Engineer: A tryptophan in a target loop lies against both helices of our 64-residue minibinder. The target is a BP74 N-terminal domain-containing protein from Actinomycetes, possibly just one domain of it.

Target: MRRITTRIGTLAVTLLALTMGQSGQAGAAGDAAYFNMRDITGYNFVIEITRPEVIKEARDIVKSGEHKIVIGRIIKGPAFYNPQWDFHYNPDTISFADAAIEVCDATIPYVEDHLDEAGGPFLPGLYWCPWTGRLTEELTPR

Starting binder: NPDEEFLRKLSEEFRADAAILIAQTRAKLAENPPEEREEILEEFKRLRDRLVEQYADAVERRFQ

Predicted structure:
Amino acid sequence: MRRITTRIGTLAVTLLALTMGQSGQAGAAGDAAYFNMRDITGYNFVIEITRPEVIKEARDIVKSGEHKIVIGRIIKGPAFYNPQWDFHYNPDTISFADAAIEVCDATIPYVEDHLDEAGGPFLPGLYWCPWTGRLTEELTPR
Amino acid sequence: NPDEEFLRKLSEEFRADAAILIAQTRAKLAENPPEEREEILEEFKRLRDRLVEQYADAVERRFQ
């Protein structure tokens, strides 16, 4: 492409430690859940989900091992749970699909390298639907 | 870093191939009657899965 992107070597990143309100297991503290997505480049990307029905769907996907495409709007800026990436999904916008024919596919590192272009012809509307991304696990406190 | 450069180039190539597949599928949808839409989208899914598998295999060969 015309843009020379300076490589930021992010080889190893400390695991995000998420604390869930275990004493409030009755759902009051479970307004958000966190999932790992891994794509064909081998990189990992953490997704926060806030809508209860979508959290349940994500849990079902992880349990079944079914491949669903994650779709959502990205926000340009880091999130504490995703420190190696300069963007994250808006947690209120997550959905899942079997196929995405829209212009929203890219690998995790591709989005990072072209983030300044996102929201124009690249990732119109800031929607991102990585074809090769798959949910691998729900993140739990350690 | 040659591993990062490999993944960067792979990502660029994958996106280029995906864009071609999308454009071809959209052209088929525009040129065909509505009753053929389901079949066209099913073929798109097969081609997308093959494309993903090709690139996944390339990563596997590079990194074991």

Analyst: That tryptophan is W131. Every structure and binding effect here is a computed prediction, with nothing measured. Each design is compared with the baseline, the best binder so far.

Engineer: True or false: L7F/R48I would cost the binder some binding.

Analyst: True, a large predicted loss, with no reliable pose. Binder L7, in the first helix, touches target T41. R48, in the second, lies against W131 and hydrogen-bonds to the target's D98 backbone, which isoleucine's side chain cannot do. Either swap could be responsible.

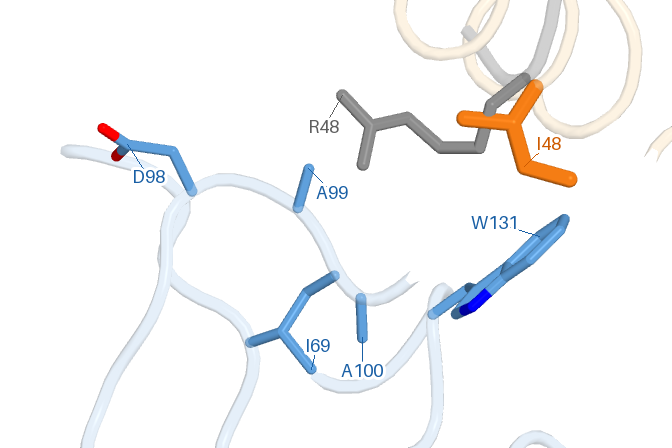
R48I overlaid on the earlier pose near target D98 and W131, with the old side chain gray, the new orange and the target blue. Throughout, dashed lines are the polar contacts of just the one model drawn; the text counts only contacts that most of the models share.

Engineer: Does I22T retain, exceed or fall short of the baseline's binding?

Analyst: It exceeds it in the prediction and becomes the baseline. The smaller threonine leaves W131 but stays against target I101, which binder L41 now reaches too. Less bulk may let the helices settle against that loop.

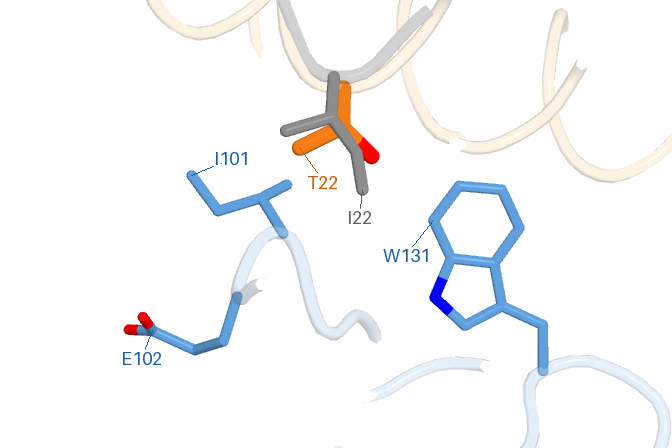
I22T with target I101, E102 and W131.

Engineer: Should K45E count as a gain of binding?

Analyst: No, predicted binding drops sharply, and placement becomes uncertain. Binder K45 rests on target A99, beside the acidic D98, so a negative charge may be repelled.

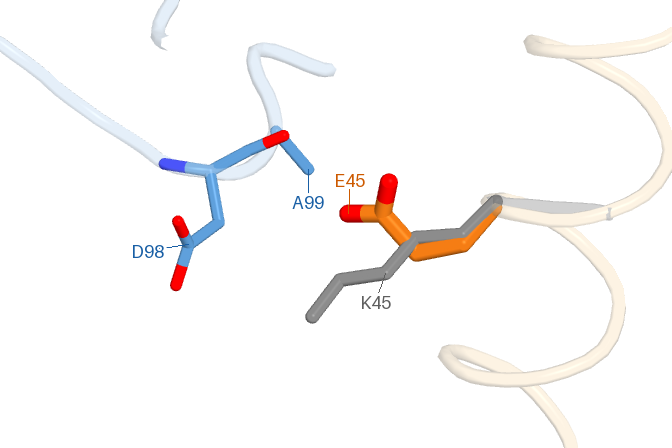
K45E overlaid on the earlier pose near target D98 and A99.

Engineer: Is A18L/L41R predicted to strengthen or weaken binding?

Analyst: To weaken it greatly, leaving no dependable pose. Binder A18 touches W131, where leucine may crowd, while arginine puts a charge where L41 meets target I101. The effects cannot be separated.

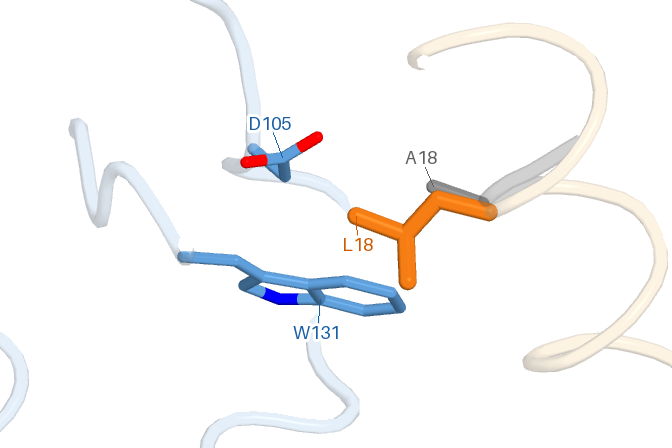
A18L overlaid on the earlier pose near target D105 and W131.

Engineer: Will R26W/L51M let the binder engage more strongly?

Analyst: No, far less strongly in the prediction, with no convincing placement. Tryptophan cannot keep binder R26's salt bridge to target E102. L51 only grazes W131, so I suspect the bridge, without proof.

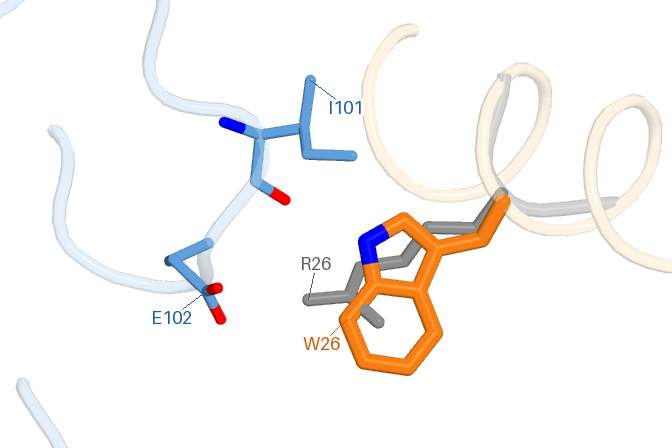
R26W overlaid on the earlier pose near target I101 and E102.

Engineer: True or false: E12D/R15S would cost binding.

Analyst: True, the expected loss is severe and the pose unresolved. Both original residues lie against target Y110, and R15 also touches target F122 and hydrogen-bonds to the D105 backbone. Shortening both probably uncovers that aromatic patch.

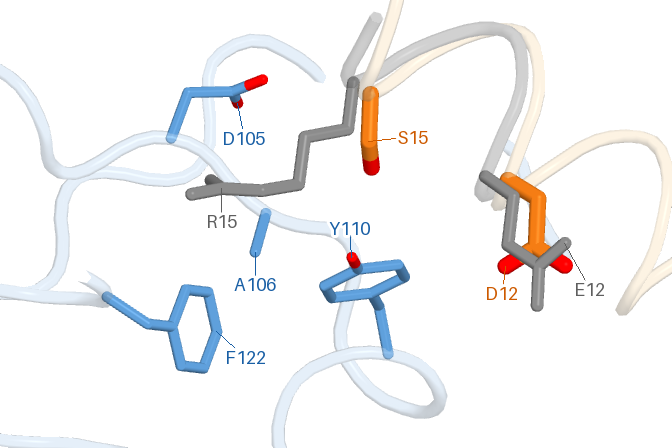
E12D/R15S with target D105, Y110 and F122.

Engineer: How does F14R compare with the baseline?

Analyst: It falls far short in predicted binding, with no trustworthy pose. Binder F14 covers target W131 and T132. Arginine would likely bury a charge where a hydrophobic ring fits.

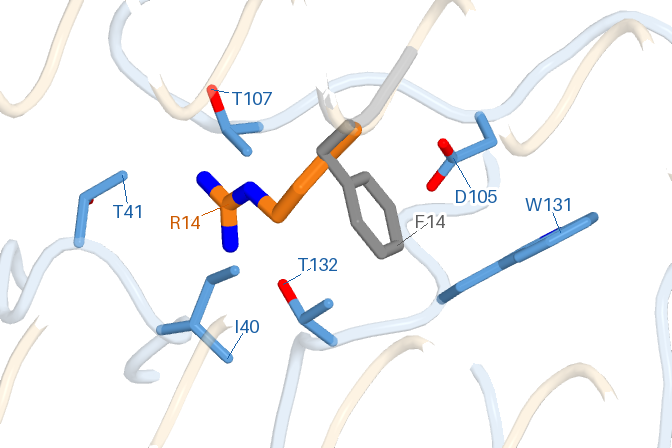
F14R overlaid on the earlier pose near target W131 and T132.

Engineer: Is E12D/Y55P a gain-of-binding design?

Analyst: No, a heavy loss is predicted, and docking is uncertain. Aspartate shortens the reach toward target Y110. Binder Y55 only brushes target I40, but proline could disrupt the second helix. E12D again has a partner, so its own effect is unknown.

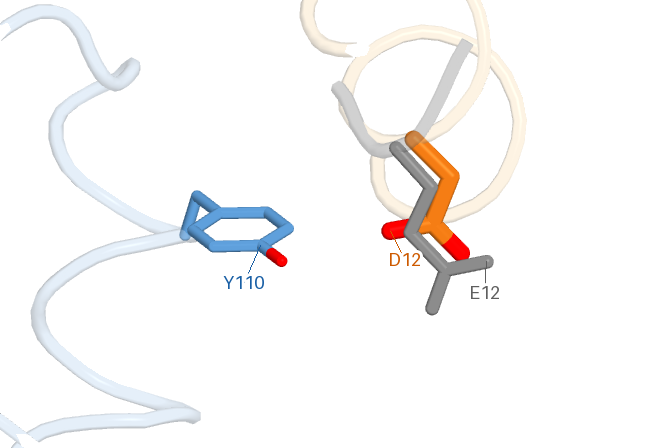
E12D with target Y110.

Engineer: Does the prediction have S11T/E12W strengthening or weakening binding?

Analyst: Weakening it greatly, without a settled pose. Binder S11 hydrogen-bonds to target T107 and, like E12, touches Y110. Threonine keeps a hydroxyl, but both swaps add bulk to what may be a tight spot.

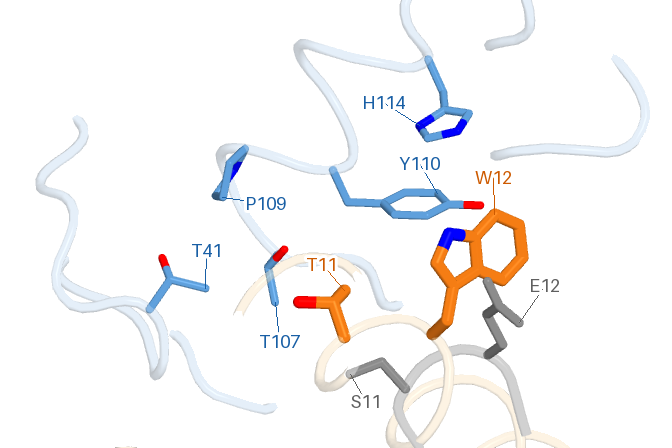
S11T/E12W with target T107, P109 and Y110.

Engineer: Will L7Q give a stronger hold?

Analyst: No, a much weaker predicted one, with no reliable placement. In the baseline, L7 nestles against target T41 and Y43. Polar glutamine presumably suits that contact poorly.

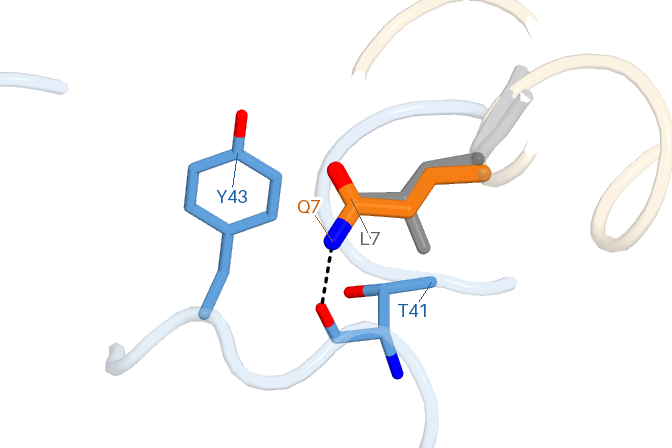
L7Q with target T41 and Y43.

Engineer: True or false: A19R/E53D would give up some binding.

Analyst: False, it gains predicted binding and becomes the baseline. Neither position touches the target steadily, before or after. Binder L10 picks up target I40 while T22 loses I101, but the contacts don't explain the gain.

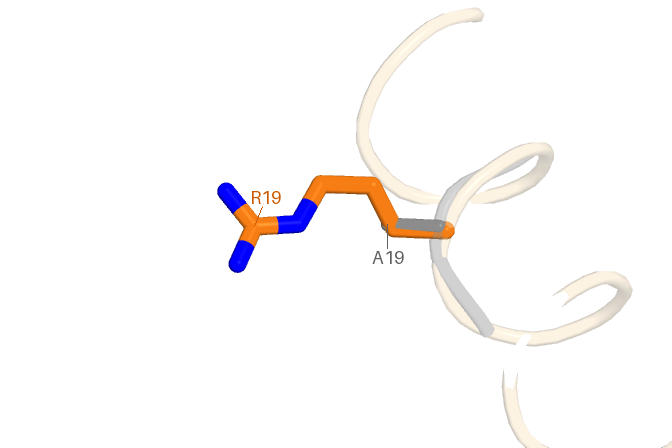
A19R, with no target residue close enough to draw.

Engineer: Does R15Y match, exceed or trail that baseline?

Analyst: It far exceeds it in predicted binding and takes its place. Tyrosine keeps arginine's contacts with target Y110 and F122 and adds A106, so a ring seems to suit this aromatic patch. Binder E12 gains a hydrogen bond to target H114, although L10 leaves I40 and F14 leaves W131.

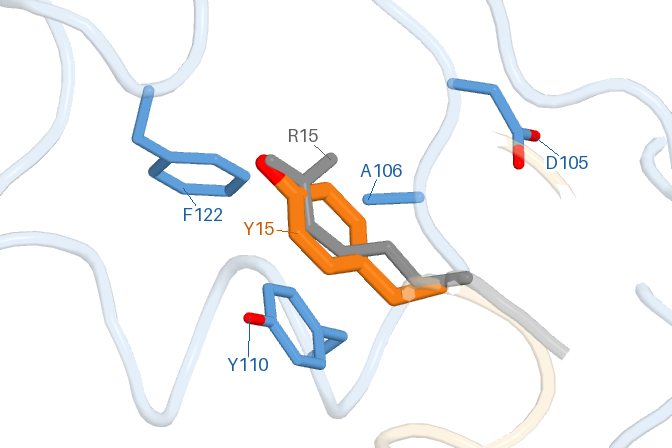
R15Y with target A106, Y110 and F122.

Engineer: Should Y15N/R48Q be considered a gain?

Analyst: No, predicted binding falls steeply. Asparagine hydrogen-bonds to the target's D105 backbone and keeps Y110, but loses A106 and F122. Glutamine trades the bond to target D98 for bonds to the A100 backbone and W131. The new bonds apparently don't repay the losses, though neither swap is isolated.

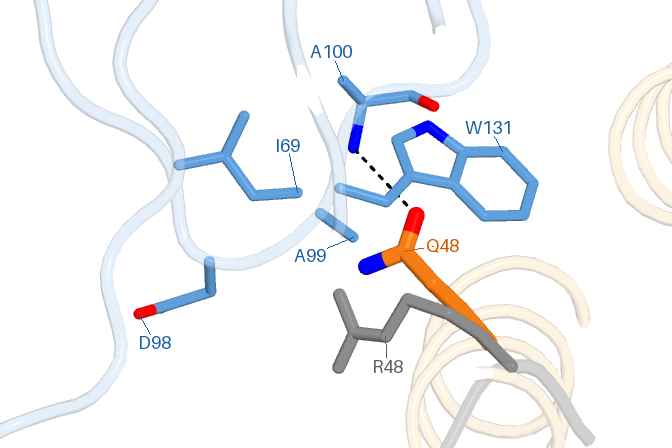
R48Q with target D98, A100 and W131.

Engineer: Is F44Y expected to strengthen or weaken binding?

Analyst: To weaken it greatly. Binder F44 sits among target A99, A100, I101 and W131. Tyrosine keeps the last two and hydrogen-bonds to the A100 backbone, but loses A99, and binder L41 leaves I101. Accommodating the hydroxyl may shift a snug fit.

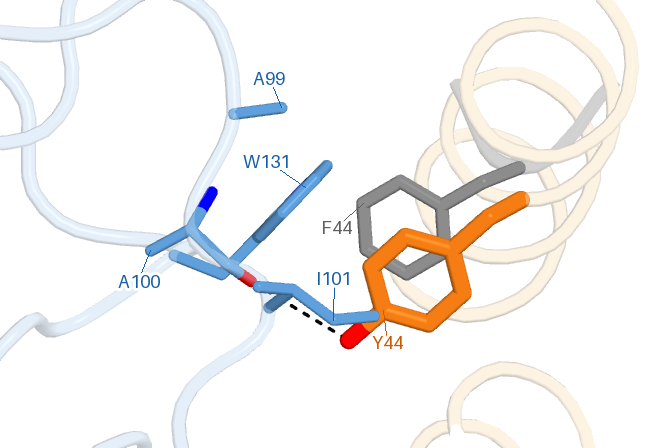
F44Y with target A99, A100, I101 and W131.

Engineer: Will A56E make the binder engage more strongly?

Analyst: No, about as strongly in the prediction, so the baseline stays. Alanine skims target I40, whereas glutamate rests on it and forms a salt bridge with target R134. At this edge, shedding water may cost what the bridge earns.

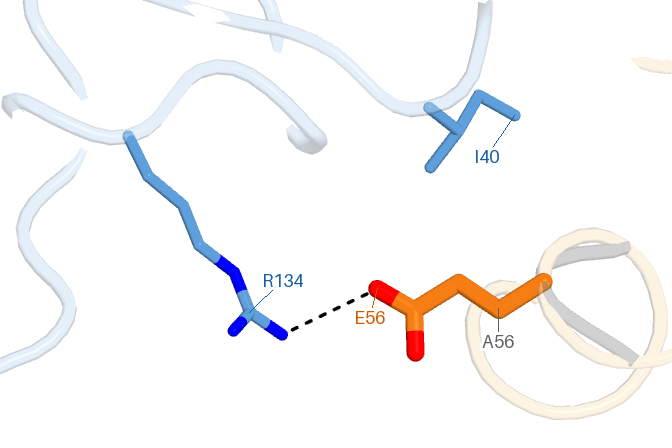
A56E with target I40 and R134, the old binder overlaid on the new pose.

Engineer: True or false: E35S would cost binding.

Analyst: False, predicted binding is about unchanged, and the baseline stands. Neither side chain has a lasting target contact. Binder F44 loses target A99 at no evident cost, so that contact alone probably doesn't explain F44Y.

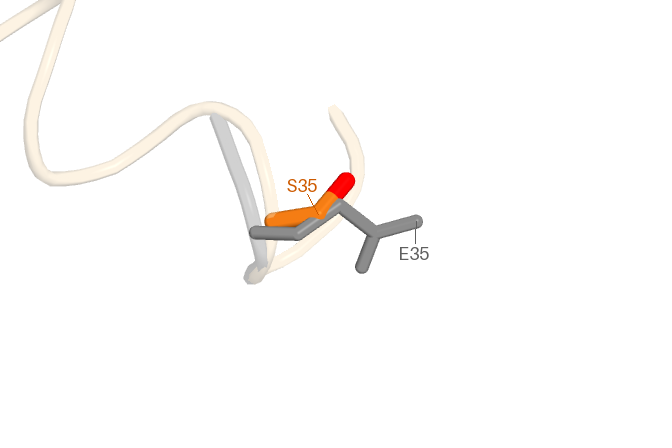
E35S, the old binder overlaid on the new pose, with no target residue close enough to draw.

Engineer: Where does A18S/L41I stand against the baseline?

Analyst: It exceeds it in predicted binding and replaces it. Serine keeps alanine's W131 contact and adds a hydrogen bond to target D105, while I41 withdraws almost entirely from target I101. Binder F14 regains W131, T22 meets E102 and T25 meets I101, though E12 loses H114 and Y15 loses A106. The serine bond is a plausible cause, but the swaps share the credit.

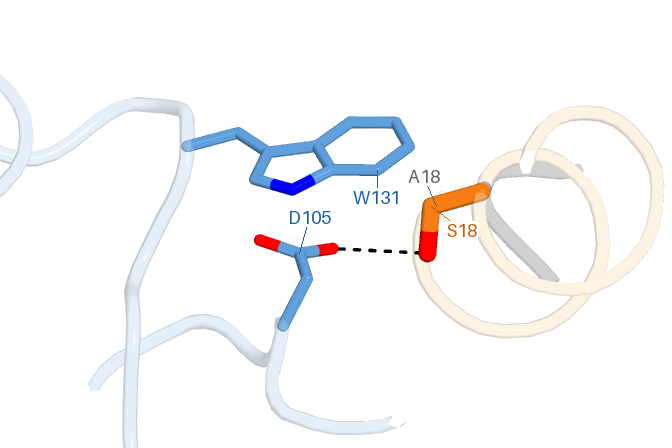
A18S with target D105 and W131.

Engineer: Does T22I/R26A count as a gain?

Analyst: No, it loses predicted binding. Isoleucine contacts target V103 and W131 instead of I101 and E102. Alanine gives up both R26's salt bridge to E102 and its hydrogen bond to the I101 backbone. Either swap may contribute.

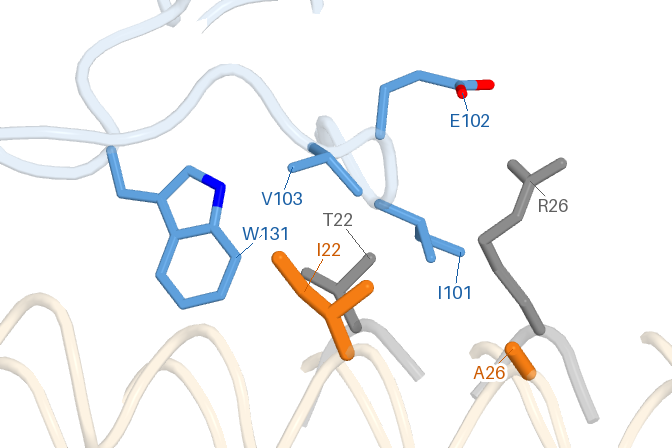
T22I/R26A with target I101, E102, V103 and W131.

Engineer: Which design is best overall?

Analyst: The one carrying R15Y/A18S/A19R/I22T/L41I/E53D. Its modelled interface is confident, and its predicted binding is far better than the start's.

Final binder: NPDEEFLRKLSEEFYADSRILTAQTRAKLAENPPEEREEIIEEFKRLRDRLVDQYADAVERRFQ

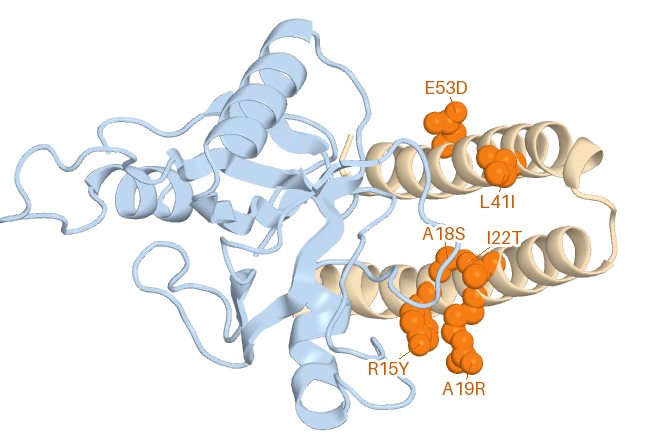
The final complex, target pale blue and binder pale orange, with side chains that differ from the start as orange spheres.

Engineer: What does this target want from a binder?

Analyst: The predictions favor hydrophobic cover around target W131, with phenylalanine at binder positions 14 and 44, plus leucine at 7 against target T41 and Y43. They favor tyrosine at 15 against target Y110 and F122, threonine at 22 beside I101, and lysine at 45 over A99.

Less certainly, since the evidence comes from paired swaps, they favor serines at binder 11 and 18 for target T107 and D105, glutamate at 12 against Y110, and arginines at 26 and 48 for E102 and the D98 backbone.

They disfavor charge at binder 14, polar groups at 7 and 44, an acid at 45, and probably extra bulk at 11, 12 or 18. A new hydrogen bond or salt bridge alone does not ensure better predicted binding.